# Design review: a minibinder against RlpA

The target is the probable endolytic peptidoglycan transglycosylase RlpA from the Bacteroidota/Chlorobiota group.

Target sequence: MGIMTASWYGPRFHGKITANGEIYNQMALTAAHKSLPFGTLLQITNLRNGKSIIVRINDRGPYIDGRDLDLSKGTAKTLGILHRGIVRVKVQEIVINSDTQPASTLN

Starting binder sequence: NETLLEKIANVLLSAQADGEGKSEKEKKEFVKERKAEVVEGMKNKIKEKGITEEEYSVMILKEAIKSDEEGGYTKIAEYVQKNLDKVKKLIQ

Folding the sequences together gives this model.
């Protein structure tokens, strides 16, 4: 999947309802994306420090040009980017049995 | 917007907007903009779990209330207190 521009949820989002129909837990390892299927697993690497983590897509957005991902607070903490606004990250989809293209088709 | 899921979505999104300090106008727009997406996600989650809308509604409200107890900012517990009779019927 290459390089994406990521931010993380600001304060005051813990407990929001996500587009996936679950409650956002800021300590869970999750992210928002405009179109990737819910449940997609992404390995995200902070190229500055080499830290890496796997997140699950459970929400939609961000709907701002130039931003590809919103990371949970827990994800941002693990990657060492809590004190940064927008970062470029390496993203690889984790596929268990087959590659899937994130759908332009919504179910 | 009179379905059970639409009502639950209105409650959750309104509580979130209040927790974020939105004005009434901002809250109205926020709910309007997100409600359809949230309801669709709820339907998909219900199908995935194989549960009823009522079971989902109880589950999601309990999770949202728990998040407030964990330092969340949705004010959902306050909304639930104001609508206690409805919530009791759902929980049974």
């Amino acid at each position: 999947m290459g390089i994406m521009t990521a931010s993380w949820y600001g304060p005051r989002f813990h407990g929001k309802i996500t587009a996936n129909g679950e409650i956002y837990n800021q300590m869970a390892l999750t992210a928002a994306h405009k179109s990737l299927p819910f449940g997609t697993l992404l390995q995200i690497t902070n190229l500055r420090n080499g830290k890496s983590i796997i997140v699950r897509i459970n929400d939609r957005g961000p709907y701002i040009d130039g931003r590809d991902l919103d990371l949970s607070k827990g994800t941002a903490k693990t990657l060492g980017i809590l004190h940064r606004g927008i970062v470029r990250v390496k993203v690889q989809e984790i596929v268990i049995n087959s590659d899937t293209q994130p759908a332009s088709t919504l179910n | 917007n009179e379905t059970l899921l639409e009502k639950i979505a209105n409650v959750l999104l309104s509580a979130q907007a209040d927790g974020e300090g939105k004005s009434e106008k901002e809250k109205k727009e926020f709910v309007k903009e997100r409600k359809a997406e949230v309801v669709e996600g709820m339907k998909n989650k219900i199908k995935e779990k194989g549960i009823t809308e009522e079971e989902y509604s109880v589950m999601i409200l309990k999770e949202a209330i728990k998040s407030d107890e964990e330092g969340g900012y949705t004010k959902i517990a306050e909304y639930v207190q104001k609508n206690l009779d409805k919530v009791k019927k759902l929980i049974q």

All structures and changes in binding described here are computed predictions, not measurements.

## Round 1: D68N

Binder D68, in helix 3, has no stable contact with the target. Swapping it for asparagine brings a large predicted gain, and this becomes the working design.

N68 only grazes target H14 and G15, but neighbouring binder S67 gains a hydrogen bond to the G15 backbone. Removing the negative charge may let this part of the helix settle against the target.

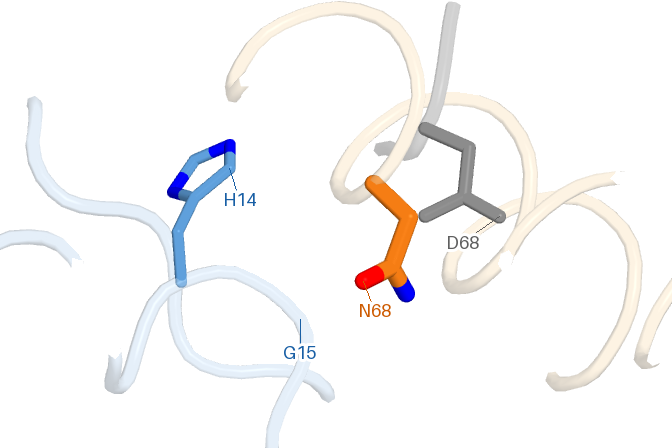
D68N beside target H14 and G15, with the old side chain gray, the new one orange and target residues blue. Here and below, any dashes link polar atoms that lie close in one sampled model; the discussion ignores those that don't recur across predictions.

## Round 2: A64I

Binder A64, in helix 3, rests against target I23. The isoleucine variant ranks far lower, so alanine stays.

No reliable bound structure emerges. A plausible reading is that the space suits a methyl group and cannot take a bulky, branched side chain.

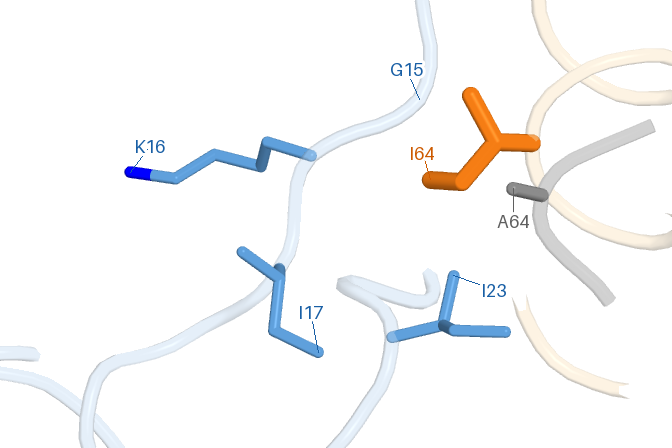
A64I with target G15, K16, I17 and I23.

## Round 3: S67V

Binder S67, in helix 3, lies against target H14 and hydrogen-bonds to it and to the G15 backbone. With valine, predicted affinity is about the same, and the swap is not kept.

V67 retains a backbone hydrogen bond to H14 and contacts target H14, G15 and I23. Binder N68 picks up a bond to the G15 backbone, while binder K45 stops touching target G21. Nonpolar contact seems to compensate for the missing hydroxyl.

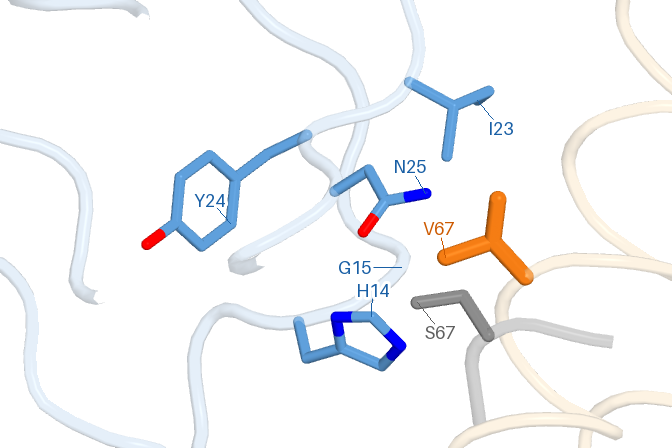
S67V with target H14, G15, I23, Y24 and N25.

## Round 4: S67R and Y73M

Binder S67, hydrogen-bonded to target H14 and G15, changes together with loop residue Y73, which brushes target P11 and R12. The pair ranks higher, and both swaps enter the working design.

R67 gives up serine's hydrogen bonds but stretches across target H14, G15, I23 and N25, and binder E70 now hydrogen-bonds to H14. M73 has no persistent contact, and binder K45 loses touch with target G21. Arginine's reach may help, although neither swap is tested alone.

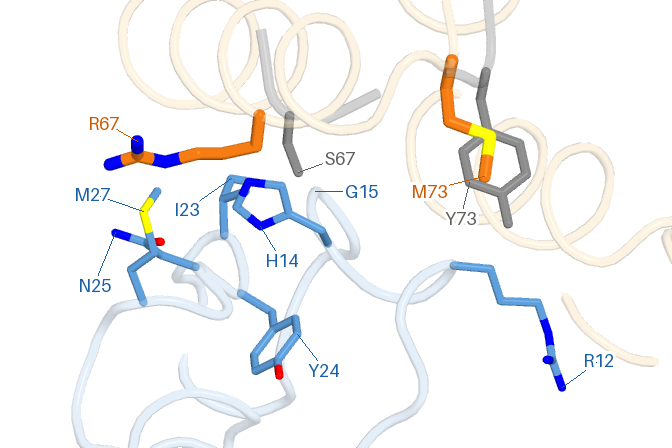
S67R and Y73M with target residues including R12, H14, G15, I23 and N25.

## Round 5: E20D, R34Q, E37M and R67Q

Binder E20, in helix 1, touches target F13. In helix 2, R34 sits near the like charge of target K16, and E37 lies against target A19 and R60. Binder R67 covers target H14, G15, I23 and N25. The combination gives a large predicted loss and is dropped.

D20 shifts to target R12, with a backbone hydrogen bond, Q34 has no stable partner, and M37 keeps glutamate's contacts. Q67 reaches only I23 and N25, and binder E70 loses its bond to H14. The retreat from H14 and F13 may outweigh any relief of charge repulsion.

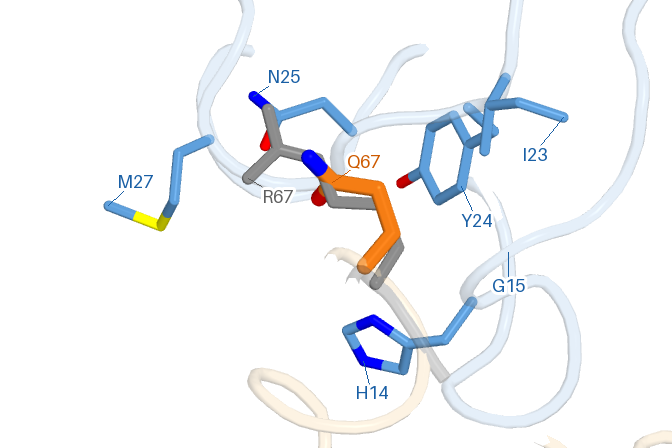
R67Q with target residues including H14, G15, I23 and N25.

## Round 6: E20F, I60V, A64G and G71P

Binder E20 contacts target F13. Along helix 3, I60 sits on target I17, E22 and I23, A64 meets I23, and G71 skims target H14. Predicted affinity is far lower after these swaps, and none is kept.

The complex is too uncertain to supply contacts. Valine and glycine remove nonpolar bulk, while glycine and proline tend to destabilize helices, so either packing or helix shape could be at fault.

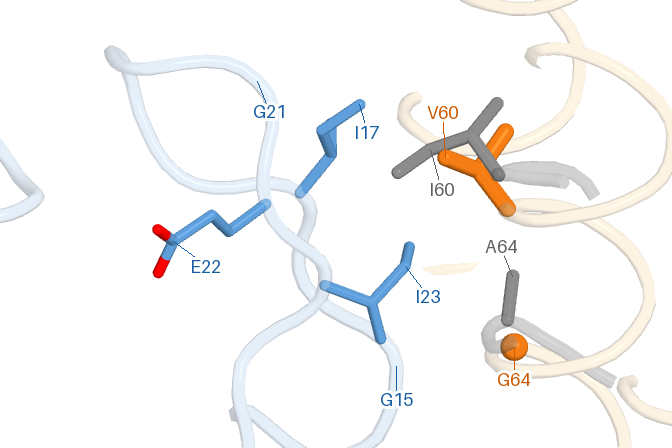
I60V and A64G with target G15, I17, G21, E22 and I23.

## Round 7: N83H

Binder N83, in helix 4, makes no lasting target contact. Histidine leaves the ranking essentially unchanged and is not adopted in this round.

H83 also has no steady partner, which probably explains the indifference. A hydrogen bond appears between binder N68 and target K16 without evident benefit.

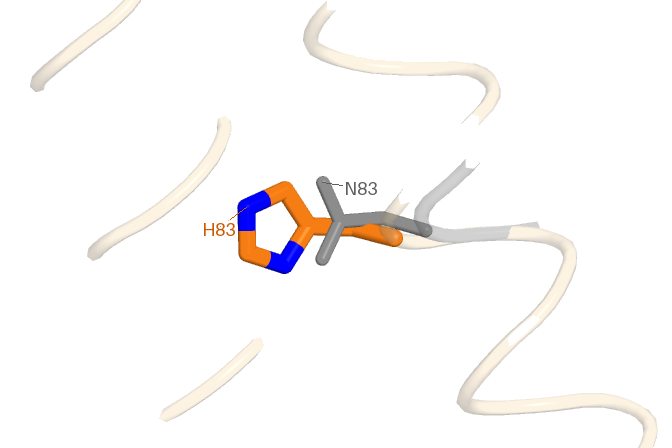
N83H, with no target residue near enough to draw.

## Round 8: A64W and G71T

Both positions are in binder helix 3, where A64 contacts target I23 and G71 lightly touches target H14. The result is a large predicted loss, and the working design stands.

W64 still meets I23 but adds no new partner, and T71 has no consistent contact. Tryptophan may hold the helix away from the target, in keeping with A64I, though threonine could contribute.

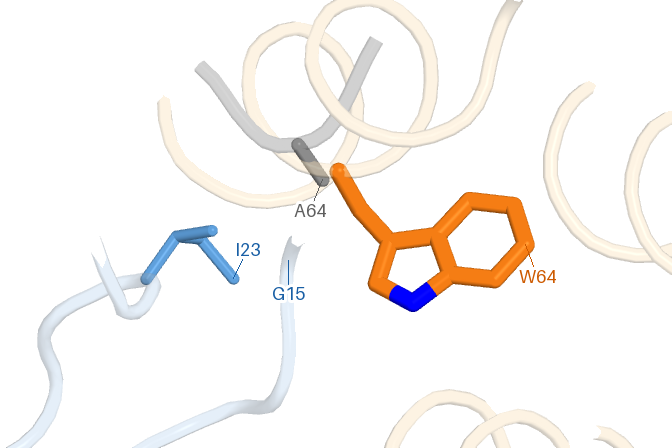
A64W with target G15 and I23.

## Round 9: N1S, G19D, E37Q and R67Q

The binder's terminal N1 has no stable contact, and G19, in helix 1, grazes target R12. Binder E37 touches target A19 and R60, while R67 spans target H14, G15, I23 and N25. This variant ranks lower and is set aside.

D19 forms salt bridges with target R12 and K16 and a backbone hydrogen bond to R12. S1 stays unengaged, Q37 keeps the old partners, and Q67 hydrogen-bonds to H14 but leaves G15. Binder M73 gains contact with H14, whereas binder E70 loses its bond there and binder E20 leaves target F13. The new salt bridges apparently fail to offset the losses, which resemble those of round 5.

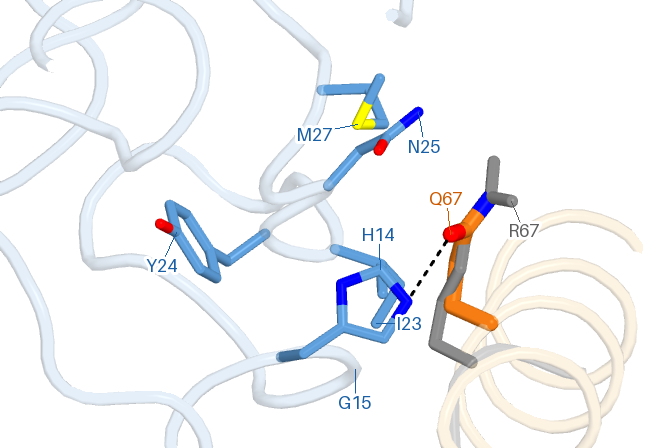
R67Q near target H14, G15, I23, Y24, N25 and M27.

## Round 10: M42Y and E70S

Binder M42, in helix 2, presses on target I17, and E70, in helix 3, hydrogen-bonds to target H14. Together the swaps rank far lower, so both are discarded.

There is no trustworthy bound model. A rigid tyrosine ring may not fit where flexible methionine does, and serine may be too short to reach H14, but these effects cannot be separated.

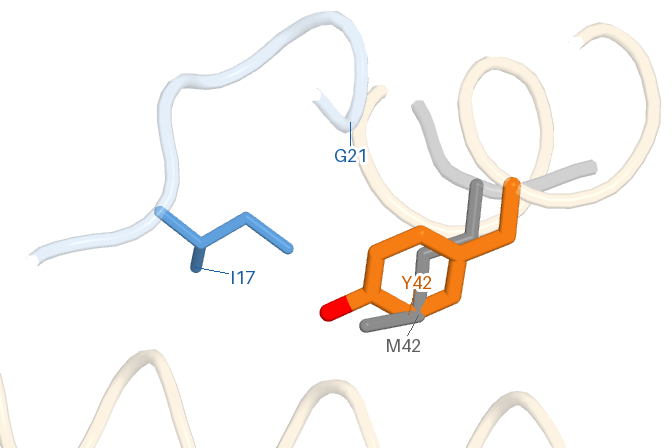
M42Y with target I17 and G21.

## Round 11: E37M and M73Q

Binder E37 rests on target A19 and R60, while loop residue M73 has no regular partner. Predicted affinity hardly moves, and the working design is unchanged.

M37 touches the same residues, and Q73 remains unengaged. Position 37 therefore seems to depend more on side-chain length than on charge, making E37M an unlikely sole cause of the loss in round 5.

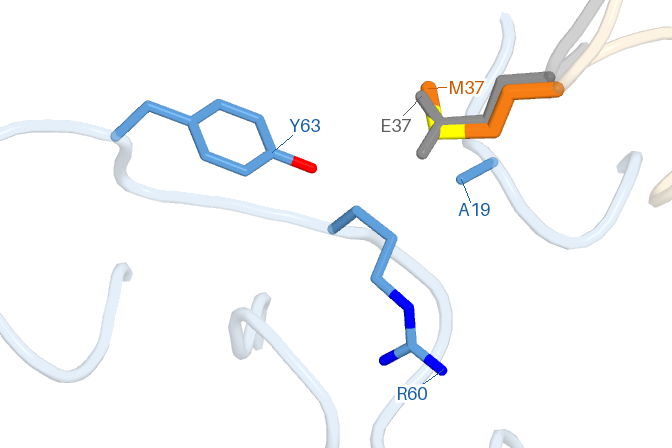
E37M with target A19, R60 and Y63.

## Round 12: R67L

Binder R67 lies across target H14, G15, I23 and N25. Leucine ranks about level with it, and arginine is retained.

L67 covers the same residues, and binder N68 gains a hydrogen bond to target K16. This suggests that arginine serves mainly through its hydrocarbon stem and that its positive charge is dispensable.

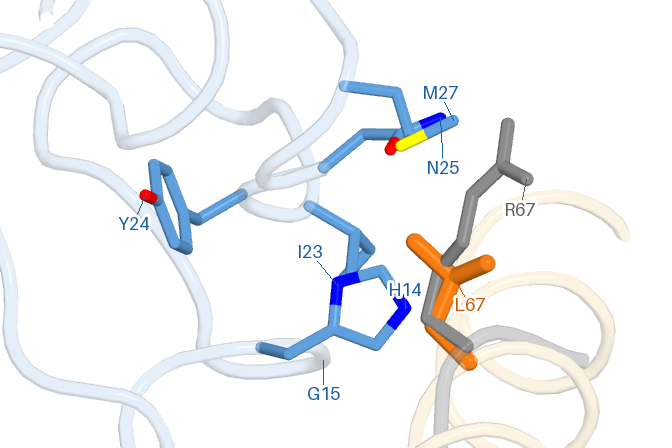
R67L with target residues including H14, G15, I23 and N25.

## Round 13: Q16E, N68Q, I76E and N83H

Binder Q16, in helix 1, contacts target K16, and N68 brushes target H14 and G15. I76 and N83, in binder helix 4, have no stable target contact. Predicted affinity is higher, and all four swaps join the working design.

E16 touches target F13 as well as K16, and binder M73 now meets H14. Q68 remains a glancing contact, and E76 and H83 find no partners. Added negative charge may suit the region around target R12 and K16, although no new salt bridge appears. N83H was neutral alone, and the other swaps cannot be credited individually.

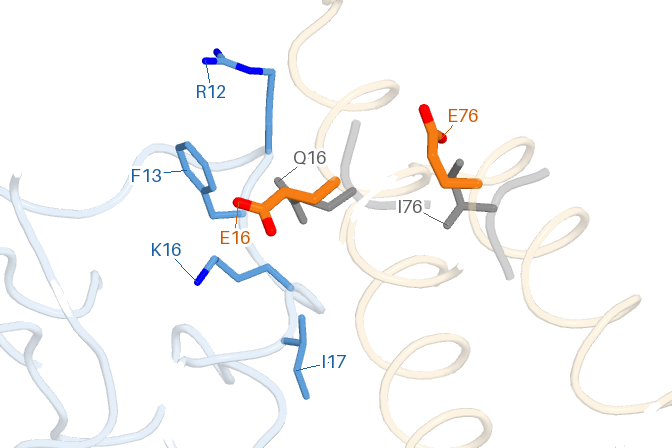
Q16E and I76E with target R12, F13, K16 and I17.

## Round 14: E16R, E20N, E37D and A64G

Binder E16 touches target F13 and K16, and E20 also meets F13. Binder E37 lies on target A19 and R60, and A64 on target I23. A large predicted loss follows, and nothing is carried forward.

R16 keeps its partners and adds a salt bridge with target D59 and a hydrogen bond to the target I17 backbone. Binder N20 stays on F13. The shorter D37 loses R60 and only skims A19, while G64 just grazes target G15 and I23.

Elsewhere, binder L12 reaches I23, and binder R67 and Q68 bond to the target backbone. However, binder M42 and I60 both leave I17, and I60 also leaves target E22. The binder appears to shift, trading central nonpolar packing for polar contacts that do not repay it.

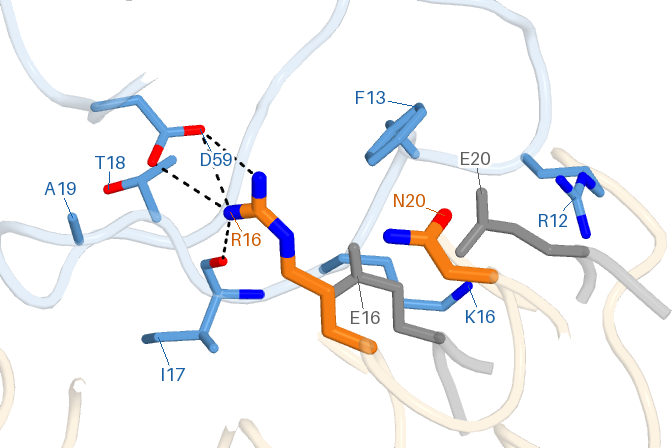
E16R and E20N with target residues including F13, K16, I17 and D59.

## Round 15: G19W and G41N

Binder G19 lightly touches target R12, and G41, in helix 2, skims target A19, N20 and G21. The variant ranks far lower, so both glycines remain.

W19 hydrogen-bonds to the R12 backbone. N41 bonds to the A19 backbone and contacts target N20 and F38. Meanwhile, binder E20 loses target F13, and binder E37 loses target A19 and R60. Added bulk at either glycine may push these established contacts apart.

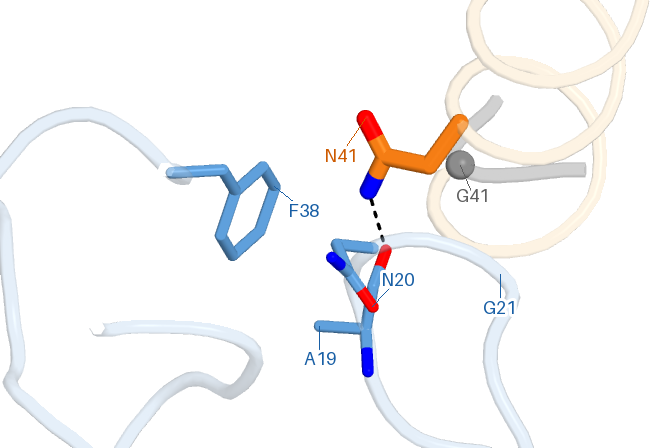
G41N with target A19, N20, G21 and F38.

## Round 16: G19V, K45F, A64L and R67Y

Binder G19 grazes target R12, while K45, in helix 2, touches target G21 and forms a salt bridge with target E22. Binder A64 meets target I23, and R67 covers target H14, G15, I23 and N25. Predicted affinity is far lower, and the swaps are rejected.

No dependable pose is available to explain this. Phenylalanine cannot form the salt bridge, and leucine may crowd position 64 as isoleucine seems to, but any of the swaps could contribute.

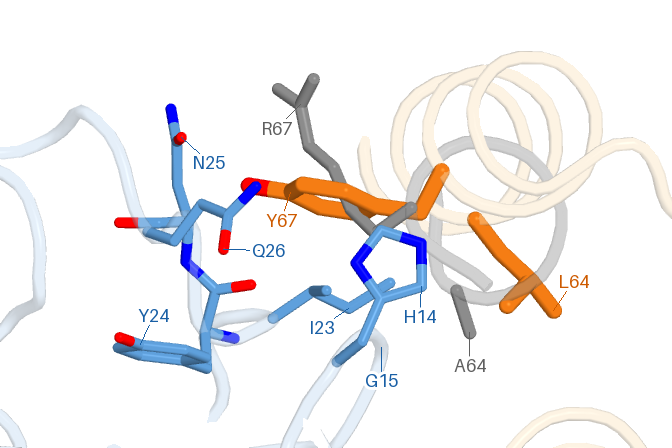
R67Y and A64L with target residues including H14, G15, I23 and N25.

## The final design

The best design is the working design from round 13, which differs from the start by Q16E, S67R, D68Q, Y73M, I76E and N83H. It ranks far higher than the starting binder, and its interface is predicted with confidence.

Final sequence: NETLLEKIANVLLSAEADGEGKSEKEKKEFVKERKAEVVEGMKNKIKEKGITEEEYSVMILKEAIKRQEEGGMTKEAEYVQKHLDKVKKLIQ

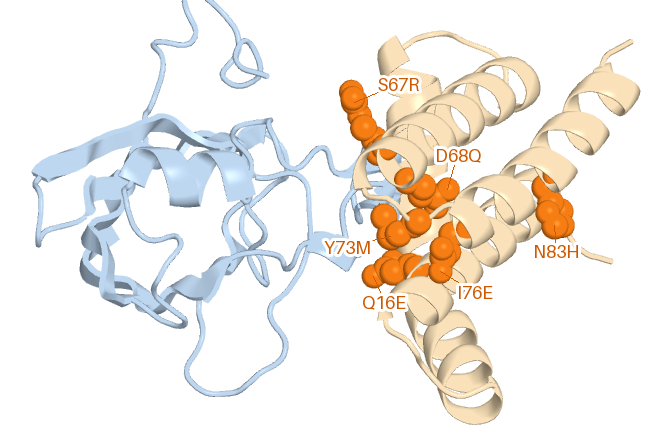
The final complex, with the target pale blue, the binder pale orange and side chains that differ from the start as orange spheres.

## What this target wants from a binder

The predictions favor close nonpolar packing around target I17 and I23. Binder L12, L13, V38, M42 and I60 surround I17, while I60, E63, A64 and R67 cover I23. Alanine appears to be the preferred size at position 64: every variant with a larger or smaller residue ranks far lower, though only A64I is tested alone. Beside this core, binder K45 pairs with target E22 and binder Y56 hydrogen-bonds to the target G21 backbone, contacts whose separate value is untested.

Near target H14 and G15, the predictions favor a neutral amide over aspartate at binder position 68. Position 67 accepts arginine or leucine, and binder E70 offers H14 a hydrogen bond. The best design places glutamates 16 and 20 against target F13, and position 37 seems to need a side chain long enough to reach target A19 and R60, such as glutamate or methionine.

The predictions disfavor combinations that enlarge binder G19 or G41, replace G71, or disturb M42 and I60. Variants that add salt bridges or hydrogen bonds while losing established packing on target F13 or I17 rank lower, so preserving that packing comes first.